The target was the late competence development protein ComFB from Cyanophyceae.

Target sequence: MEKMLVNIVEYLALGELENVLCTEHPHQQVFHDAREREALMQQILNRVPAVYMWLAADECPSRDQLNPSELELLRSVVREVVNQKLQQASFGVDPYAGSMSEAFYG

Starting antibody Fv, numbered sequentially along its heavy (H:) and light (L:) chains: VH: QVQLVQSGAEVKKPGASVKVSCKAFGYFALFGLSHWVRQAPGQGLEWVGWINPFFGNTRYAQKFQGRVTMTRDTSISTAYMELSRLRSDDTAVYYCARNDLKIFLALSSWGQGTMVTVSS VL: DIQMTQSPSSVSASVGDRVTIACQASQYIDKDLNWYQQRPGKAPQLLIYAADELQSGVPSRFSGSGSGTDFTLTINSLQPEDFATYYCQQMDYASGTFGGGTKLEIK

The two are predicted to dock like this:
């Protein structure tokens, strides 16, 4: 298997996000929208530094490849981004009205 | 995107257990939820549950609660579904399926299915 | 649990026909509804997600509509390869309930 240079934070962030959504917010319809999920991922990746590794196609990133402070930052950013989105959804629309959450994120 | 390959057909007696495997290939092999869906001969699709292969947490349909156990081995990118106390009405094709990481709540990739036959 | 009622259970149609399949949820599900095609002896394949979004590689003759509780799959200009069983599915993180299926038979 040829190896590729991979930002493992991208995969670990996706795993952390899905875990929070499926365990803590399984019925929240705002998180069922693919564009909303992509926007959440963009916010997370803007705030968590990349960590690059060479991986073969059959290798998967592990949380053990982040030091404890990197992992804690990732987890806290994921939860903050999710909670901010929940607060916006609780107001019915974000402060910019309508479908602004989609326009707001992209 | 992700390819899913399941273990081979099984023949079991009532009261036994069966464990079906689903190996994922690709860089996304551990991400997303690994779902299990079964289909009895001539019948419709029935959702069994999911496992998050990255974290190992699970959710089962209420019908299967107490009889199904889903596990995974991250080192070989493989999810497992074990169904215990088998009955003849558990005879079905068991599929593993994955969501697309962008689509999220739809089953965009399916394994080939594993026939489990429960007969005396 | 959410129940999904699909109708009709079977339909016979000719190549070129327009076919409509209905799916009704027992409670409000917004657009959390998928459609799958299953050809005989094959695994299901995703056609439509989020009620009306066409999956990549699916022909444009397929379309979905609806929100809330009432949903429709439409096949415009039926082709021989569309001879299959179609399933709707409500899916969130808590459940993934399928409808009973609609078998499409070619006359």

All structures and binding outcomes described here were predicted by computation, and none was measured.

The first trial changed H:Phe104 to Ser in CDR-H3, and predicted binding was stronger. The ring had rested against the target's Glu18, Leu21 and Arg37 (target residues carry no prefix), whereas serine only grazed Arg37. H:Leu101 gained contact with Glu18, and H:Tyr27 left Met4. A bulky ring may have been a poor neighbor for these charged side chains. The serine variant became the working design.

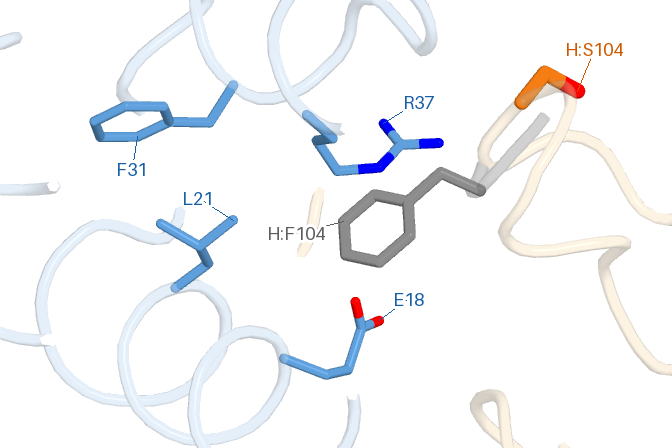
H:Phe104 to Ser, with the old side chain gray, the new one orange, and target residues including Glu18, Leu21 and Arg37 blue. Each close-up shows one of several predicted models, with close polar atoms joined by dashes; only those that persist from model to model count as bonds in the text.

H:Asn57 to Leu, in CDR-H2, was predicted to be deleterious and was dropped. The amide's hydrogen bond to Asn19 gave way to packing against Thr23, while H:Arg59 formed a hydrogen bond to the Cys22 backbone. These gains apparently did not repay the loss of a polar partner for Asn19.

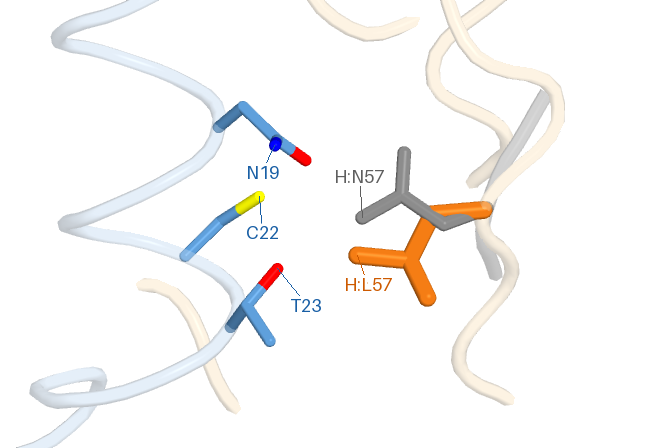
H:Asn57 to Leu, beside Asn19, Cys22 and Thr23.

The next trial combined H:Tyr27 to Arg in CDR-H1 with H:Ile103 to Arg in CDR-H3, and the variant was predicted to bind much more tightly. Tyrosine had simply leaned on Tyr11. H:Arg27 kept that contact, reached Leu55 and Pro61, and hydrogen-bonded to Tyr11 and the backbones of Ala56 and Glu59, as suits a long side chain tipped with donors. H:Phe31 also gained Leu12. Residue H:103 remained at the fringe of Ala34 and Arg37. The contacts pointed to H:Arg27, although this trial could not separate the substitutions. Both were carried forward.

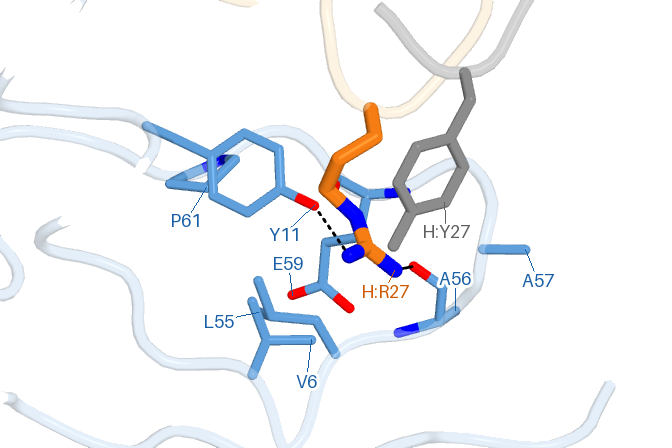
H:Tyr27 to Arg, among Tyr11, Leu55, Ala56, Glu59 and Pro61.

With H:Phe31 to Lys in CDR-H1 and L:Ile29 to Gln in CDR-L1, predicted binding was far weaker. Phenylalanine had covered Tyr11, Leu12, Gly15 and Cys60; lysine met only Leu14, and H:Arg27 lost its hold on Tyr11 and Leu55. Residue L:29 was marginal to Gln29 in either form. Placing a charge on a largely nonpolar patch was the likelier cause, but neither substitution was kept.

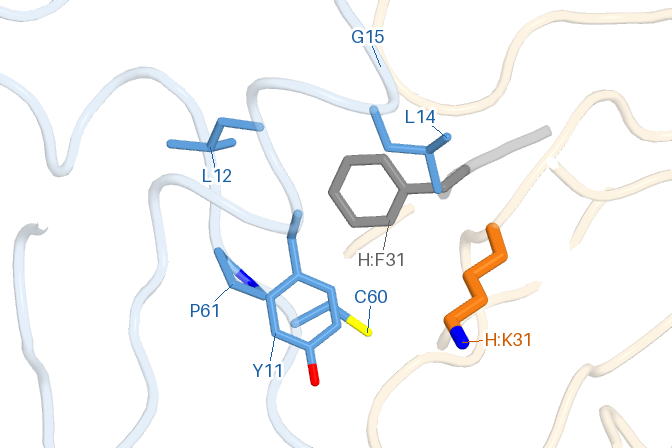
H:Phe31 to Lys, with Tyr11, Leu12, Leu14, Gly15 and Cys60.

Shortening H:Leu101 to Val in CDR-H3 was predicted to be beneficial. Both residues lay against Leu14 and Glu18 and bonded to Arg37 through the backbone, so the local contacts did not explain the gain. Elsewhere, a hydrogen bond appeared between L:Tyr93 and Arg37, and one between H:Asn57 and Thr23 disappeared. Valine joined the working design.

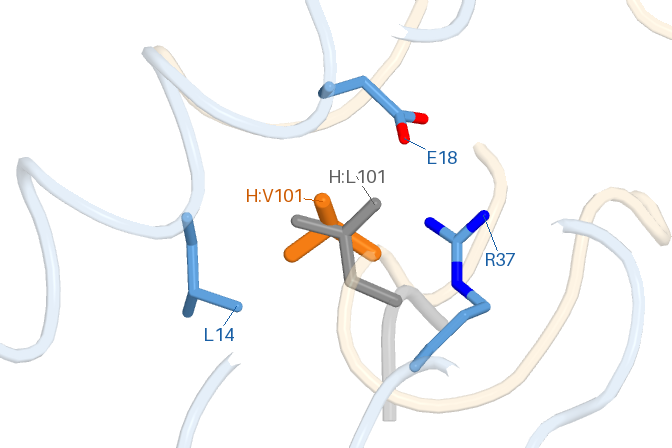
H:Leu101 to Val, next to Leu14, Glu18 and Arg37.

Changing H:Ala29 to Phe in CDR-H1 gave what was expected to be a much weaker binder. Alanine had sat against Cys60, which the ring scarcely reached. H:Phe31 exchanged Cys60 for Pro61, H:Arg27 left Leu55, and H:Asn99 lost its hydrogen bond to Glu18. The added bulk seemed to unsettle the loop, and alanine stayed.

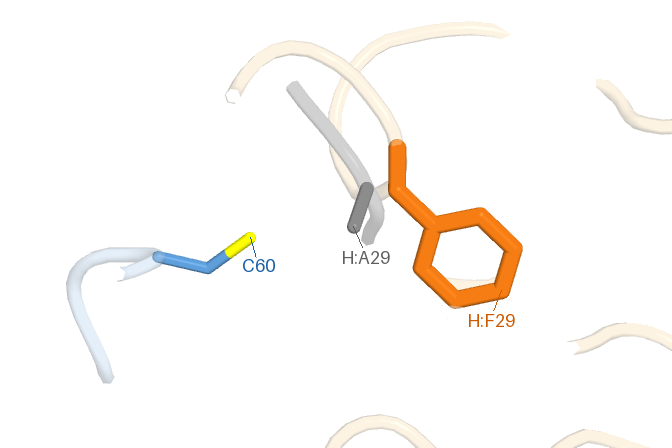
H:Ala29 to Phe, near Cys60.

The pairing of H:Phe31 to Ile with H:Arg59 to Val, in CDR-H2, was inferior by the score and was set aside. Isoleucine retained Tyr11 and found Leu14 but gave up Leu12, Gly15 and Cys60, while H:Arg27 lost its hydrogen bond to Tyr11. H:Arg59 had brushed Cys22 and Pro26, and valine made no lasting contact. Either substitution could have been responsible.

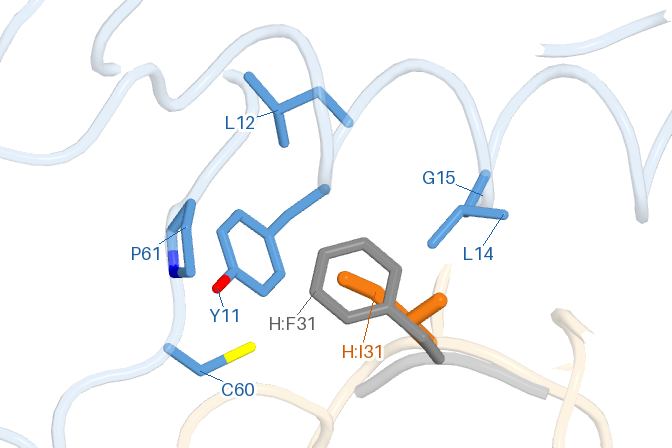
H:Phe31 to Ile, with Tyr11, Leu12, Leu14, Gly15 and Cys60.

H:Phe28 to Tyr, in CDR-H1, was predicted to be neutral. Either ring lay against Tyr11, and the added hydroxyl found no bonding partner on the target. The working design kept phenylalanine.

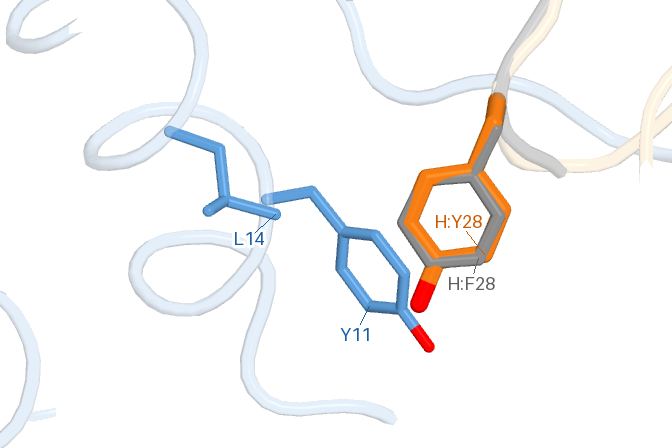
H:Phe28 to Tyr, beside Tyr11 and Leu14.

Predicted binding was about the same after H:Phe55 to Arg in CDR-H2. The ring had spanned Glu16, Asn19 and Arg63; arginine held only Asn19 and brought positive charge near Arg63 and Arg75. New packing of H:Phe54 against Glu16 and a hydrogen bond from H:Asn57 to Thr23 may have compensated. The substitution was not adopted.

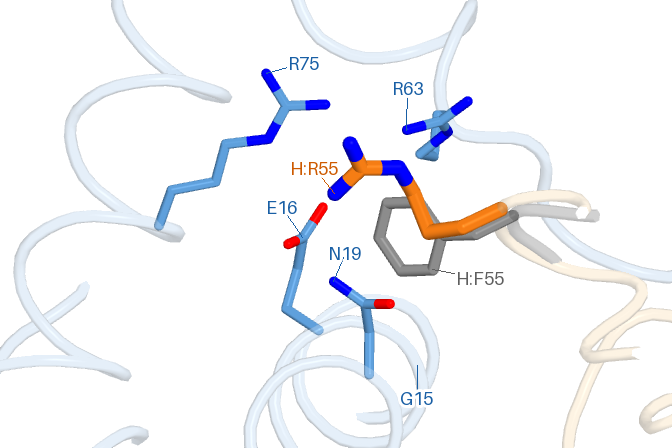
H:Phe55 to Arg, with Glu16, Asn19, Arg63 and Arg75.

A variant carrying L:Tyr93 to Leu in CDR-L3 was predicted to bind more weakly. Leucine preserved the packing with Leu21, Cys22 and Pro26 and the backbone hydrogen bond to Pro26. It lost tyrosine's hydrogen bonds to Glu18 and Arg37 and its packing with Glu18 and His32, and H:Asn99 also released Glu18. Tyrosine was retained, its advantage probably lying in a ring that covered nonpolar surface while delivering a hydroxyl to charged residues.

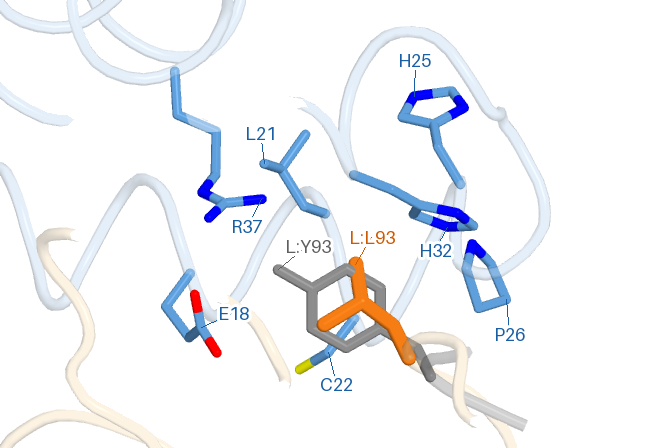
L:Tyr93 to Leu, among Glu18, Leu21, Cys22, Pro26, His32 and Arg37.

Reverting H:Arg27 to Tyr was predicted to be strongly deleterious. The network involving Tyr11, Leu55, Ala56, Glu59 and Pro61 was replaced by packing against Ala57, and H:Ala29 parted from Cys60. Because H:Arg103 was still present, this trial isolated the value of H:Arg27, which remained in place.

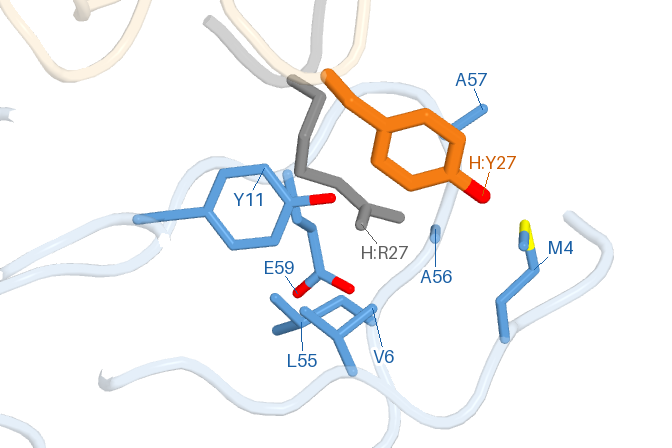
H:Arg27 to Tyr, with Tyr11, Leu55, Ala56, Ala57 and Glu59.

When H:Arg27 to Tyr was accompanied by H:Phe54 to Leu in CDR-H2, predicted binding was again far weaker than for the working design. Tyrosine now lay along Val6, Tyr11, Leu55, Ala56 and Ala57 but made no hydrogen bonds to them. Leucine kept Gly15 while losing Leu12 and Arg63, and the bond from H:Asn57 to Asn19 broke. Broad packing seemed no substitute for arginine's polar contacts, though leucine's share of the loss was unknown. Both substitutions were discarded.

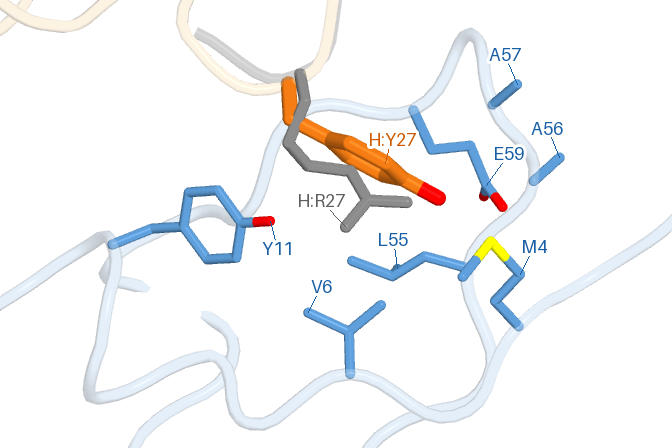
H:Arg27 to Tyr, with Val6, Tyr11, Leu55, Ala56 and Ala57.

H:Phe54 to Tyr was level with the working design by the score and was not taken up. The ring kept Gly15 and Arg63 and traded Leu12 for Glu16, adding a hydrogen bond to Glu16 and a backbone bond to Arg63. H:Phe28 reached Leu14, while H:Arg72 came near the like-charged Arg63. That repulsion, or the cost of stripping water from polar groups, may have offset the new bonds.

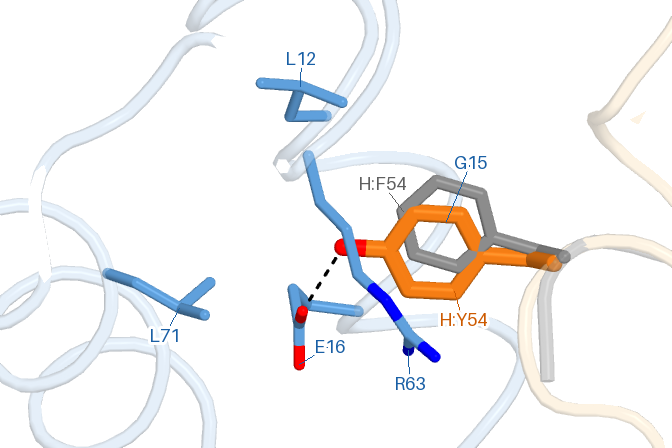
H:Phe54 to Tyr, beside Leu12, Gly15, Glu16 and Arg63.

In CDR-L3, L:Ala94 to Tyr was expected to yield a weaker binder. Alanine had hardly met Pro26 and His27, whereas tyrosine pressed against both and hydrogen-bonded to His27. However, L:Asp92 lost its own bond to His27, H:Asn57 lost its bond to Asn19, and H:Leu33 left Cys22. The local gain apparently came at the expense of the wider fit, so alanine was kept.

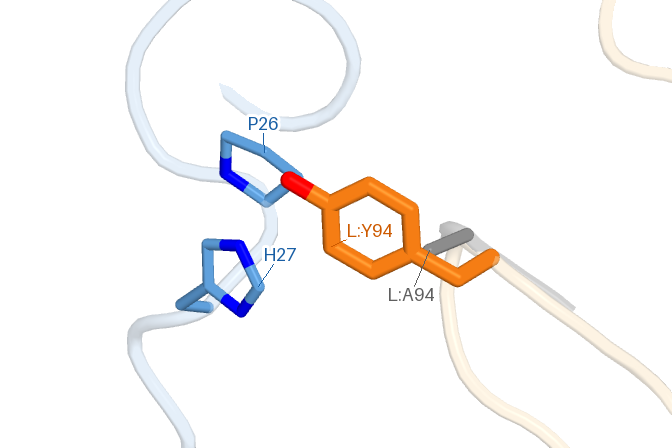
L:Ala94 to Tyr, next to Pro26 and His27.

Together, H:Leu30 to Phe and H:Phe31 to Met in CDR-H1 were predicted to be highly deleterious, and both were rejected. Residue H:30 touched Cys60 in either form. Methionine kept Tyr11 but exchanged Leu12, Gly15 and Cys60 for Leu14, and H:Arg27 disengaged from Tyr11 and Leu55. The loop may have seated less well, but the effect could not be assigned to either substitution alone.

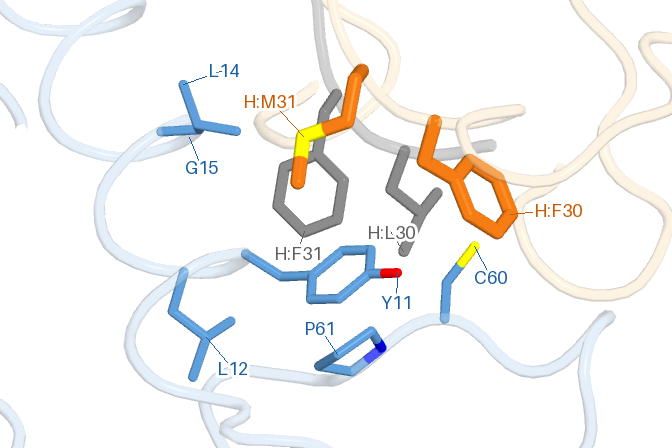
H:Leu30 to Phe and H:Phe31 to Met, with Tyr11, Leu12, Leu14, Gly15 and Cys60.

L:Asp30 to Asn, in CDR-L1, left predicted binding essentially unchanged. Asparagine maintained the packing with Gln29 and added a hydrogen bond to it, while H:Phe54 reached Glu16 and H:Asn57 bonded to Thr23. The negative charge appeared dispensable, but with no net gain, aspartate stayed.

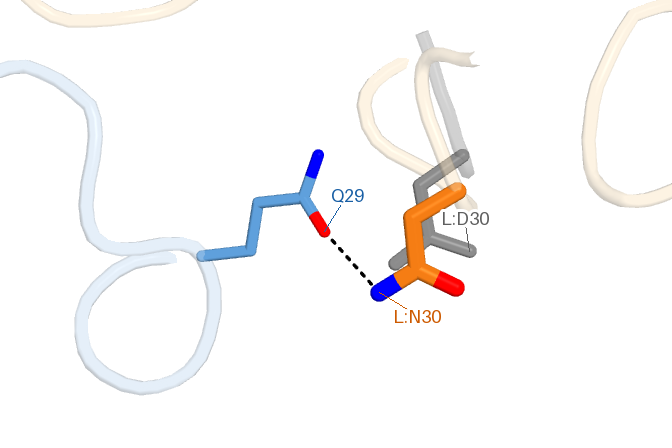
L:Asp30 to Asn, beside Gln29.

On its own, H:Phe31 to Leu was predicted to be neutral. Leucine contacted Tyr11 and Leu14, giving up Leu12, Gly15 and Cys60. H:Arg27 lost its side-chain bond to Tyr11 and its packing with Leu55 and Pro61, but its backbone bonded to Tyr11 and Ala57, and H:Arg103 settled against Ala34. These adjustments may have balanced the losses. Phenylalanine was retained, although a ring did not appear essential here.

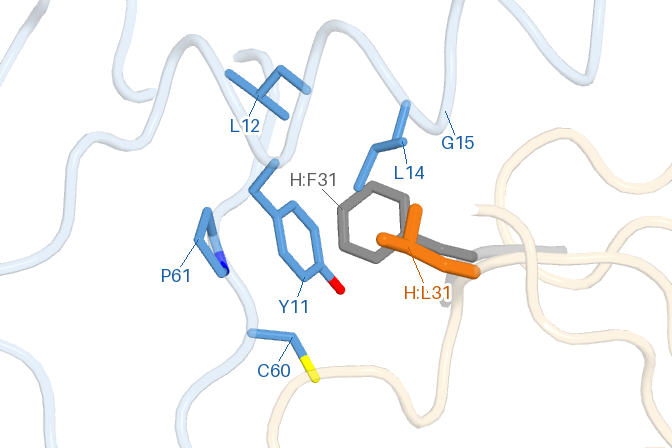
H:Phe31 to Leu, with Tyr11, Leu12, Leu14, Gly15 and Cys60.

A variant combining H:Phe55 to Thr with L:Asp92 to Asn, in CDR-L3, was expected to bind about as well as the working design. Threonine surrendered Glu16 and Arg63 but stayed against Asn19 and hydrogen-bonded to it. L:Asn92 lacked aspartate's bond to His27, only skimming that residue and Pro26. New contacts from H:Phe54 to Glu16 and Arg63, and from H:Asn57 to Thr23, may have made up the difference. Neither substitution was carried forward.

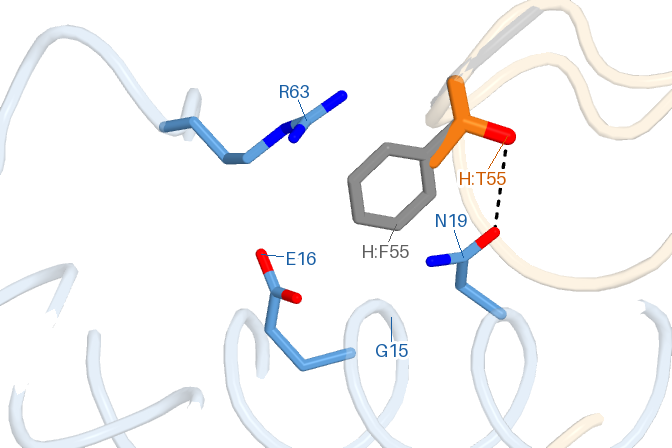
H:Phe55 to Thr, near Gly15, Glu16, Asn19 and Arg63.

The best design overall carried H:Tyr27 to Arg, H:Leu101 to Val, H:Ile103 to Arg and H:Phe104 to Ser. It was predicted to bind far more tightly than the starting antibody, and its interface was modelled with confidence.

Final sequence: VH: QVQLVQSGAEVKKPGASVKVSCKAFGRFALFGLSHWVRQAPGQGLEWVGWINPFFGNTRYAQKFQGRVTMTRDTSISTAYMELSRLRSDDTAVYYCARNDVKRSLALSSWGQGTMVTVSS VL: DIQMTQSPSSVSASVGDRVTIACQASQYIDKDLNWYQQRPGKAPQLLIYAADELQSGVPSRFSGSGSGTDFTLTINSLQPEDFATYYCQQMDYASGTFGGGTKLEIK

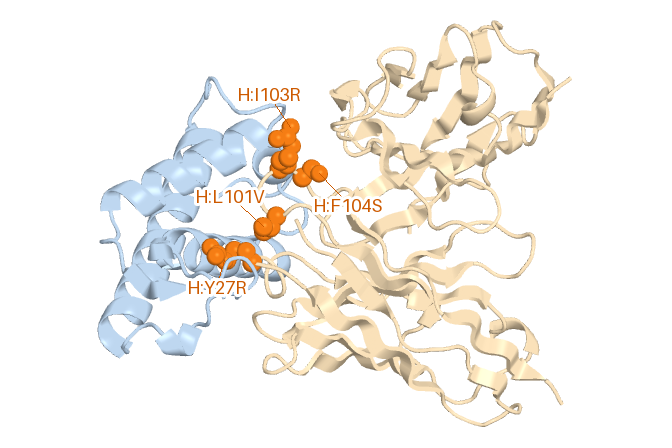
The final complex, with the target pale blue, the binder pale orange, and side chains that differ from the start as orange spheres.

Against ComFB, the predictions most clearly favored arginine at H:27, within bonding reach of Tyr11 and the Ala56 and Glu59 backbones. Nearby, they favored a small residue at H:29 against Cys60 and nonpolar phenylalanine or leucine at H:31. In CDR-H3, valine at H:101 and serine at H:104 were preferred to their larger predecessors, while the contribution of H:Arg103 was never isolated. Hydrogen-bonding side chains were favored over leucine at L:93, where tyrosine engaged Glu18 and Arg37, and at H:57, where asparagine met Asn19.

Positions H:28, H:54 and L:30 tolerated conservative substitutions, and H:55 accepted quite different chemistry. The predictions disfavored large rings at H:29 and L:94, tyrosine at H:27, and the tested combinations that put lysine, isoleucine or methionine at H:31. Above all, they favored side chains that preserved the surrounding fit, since an extra hydrogen bond alone often brought no predicted gain.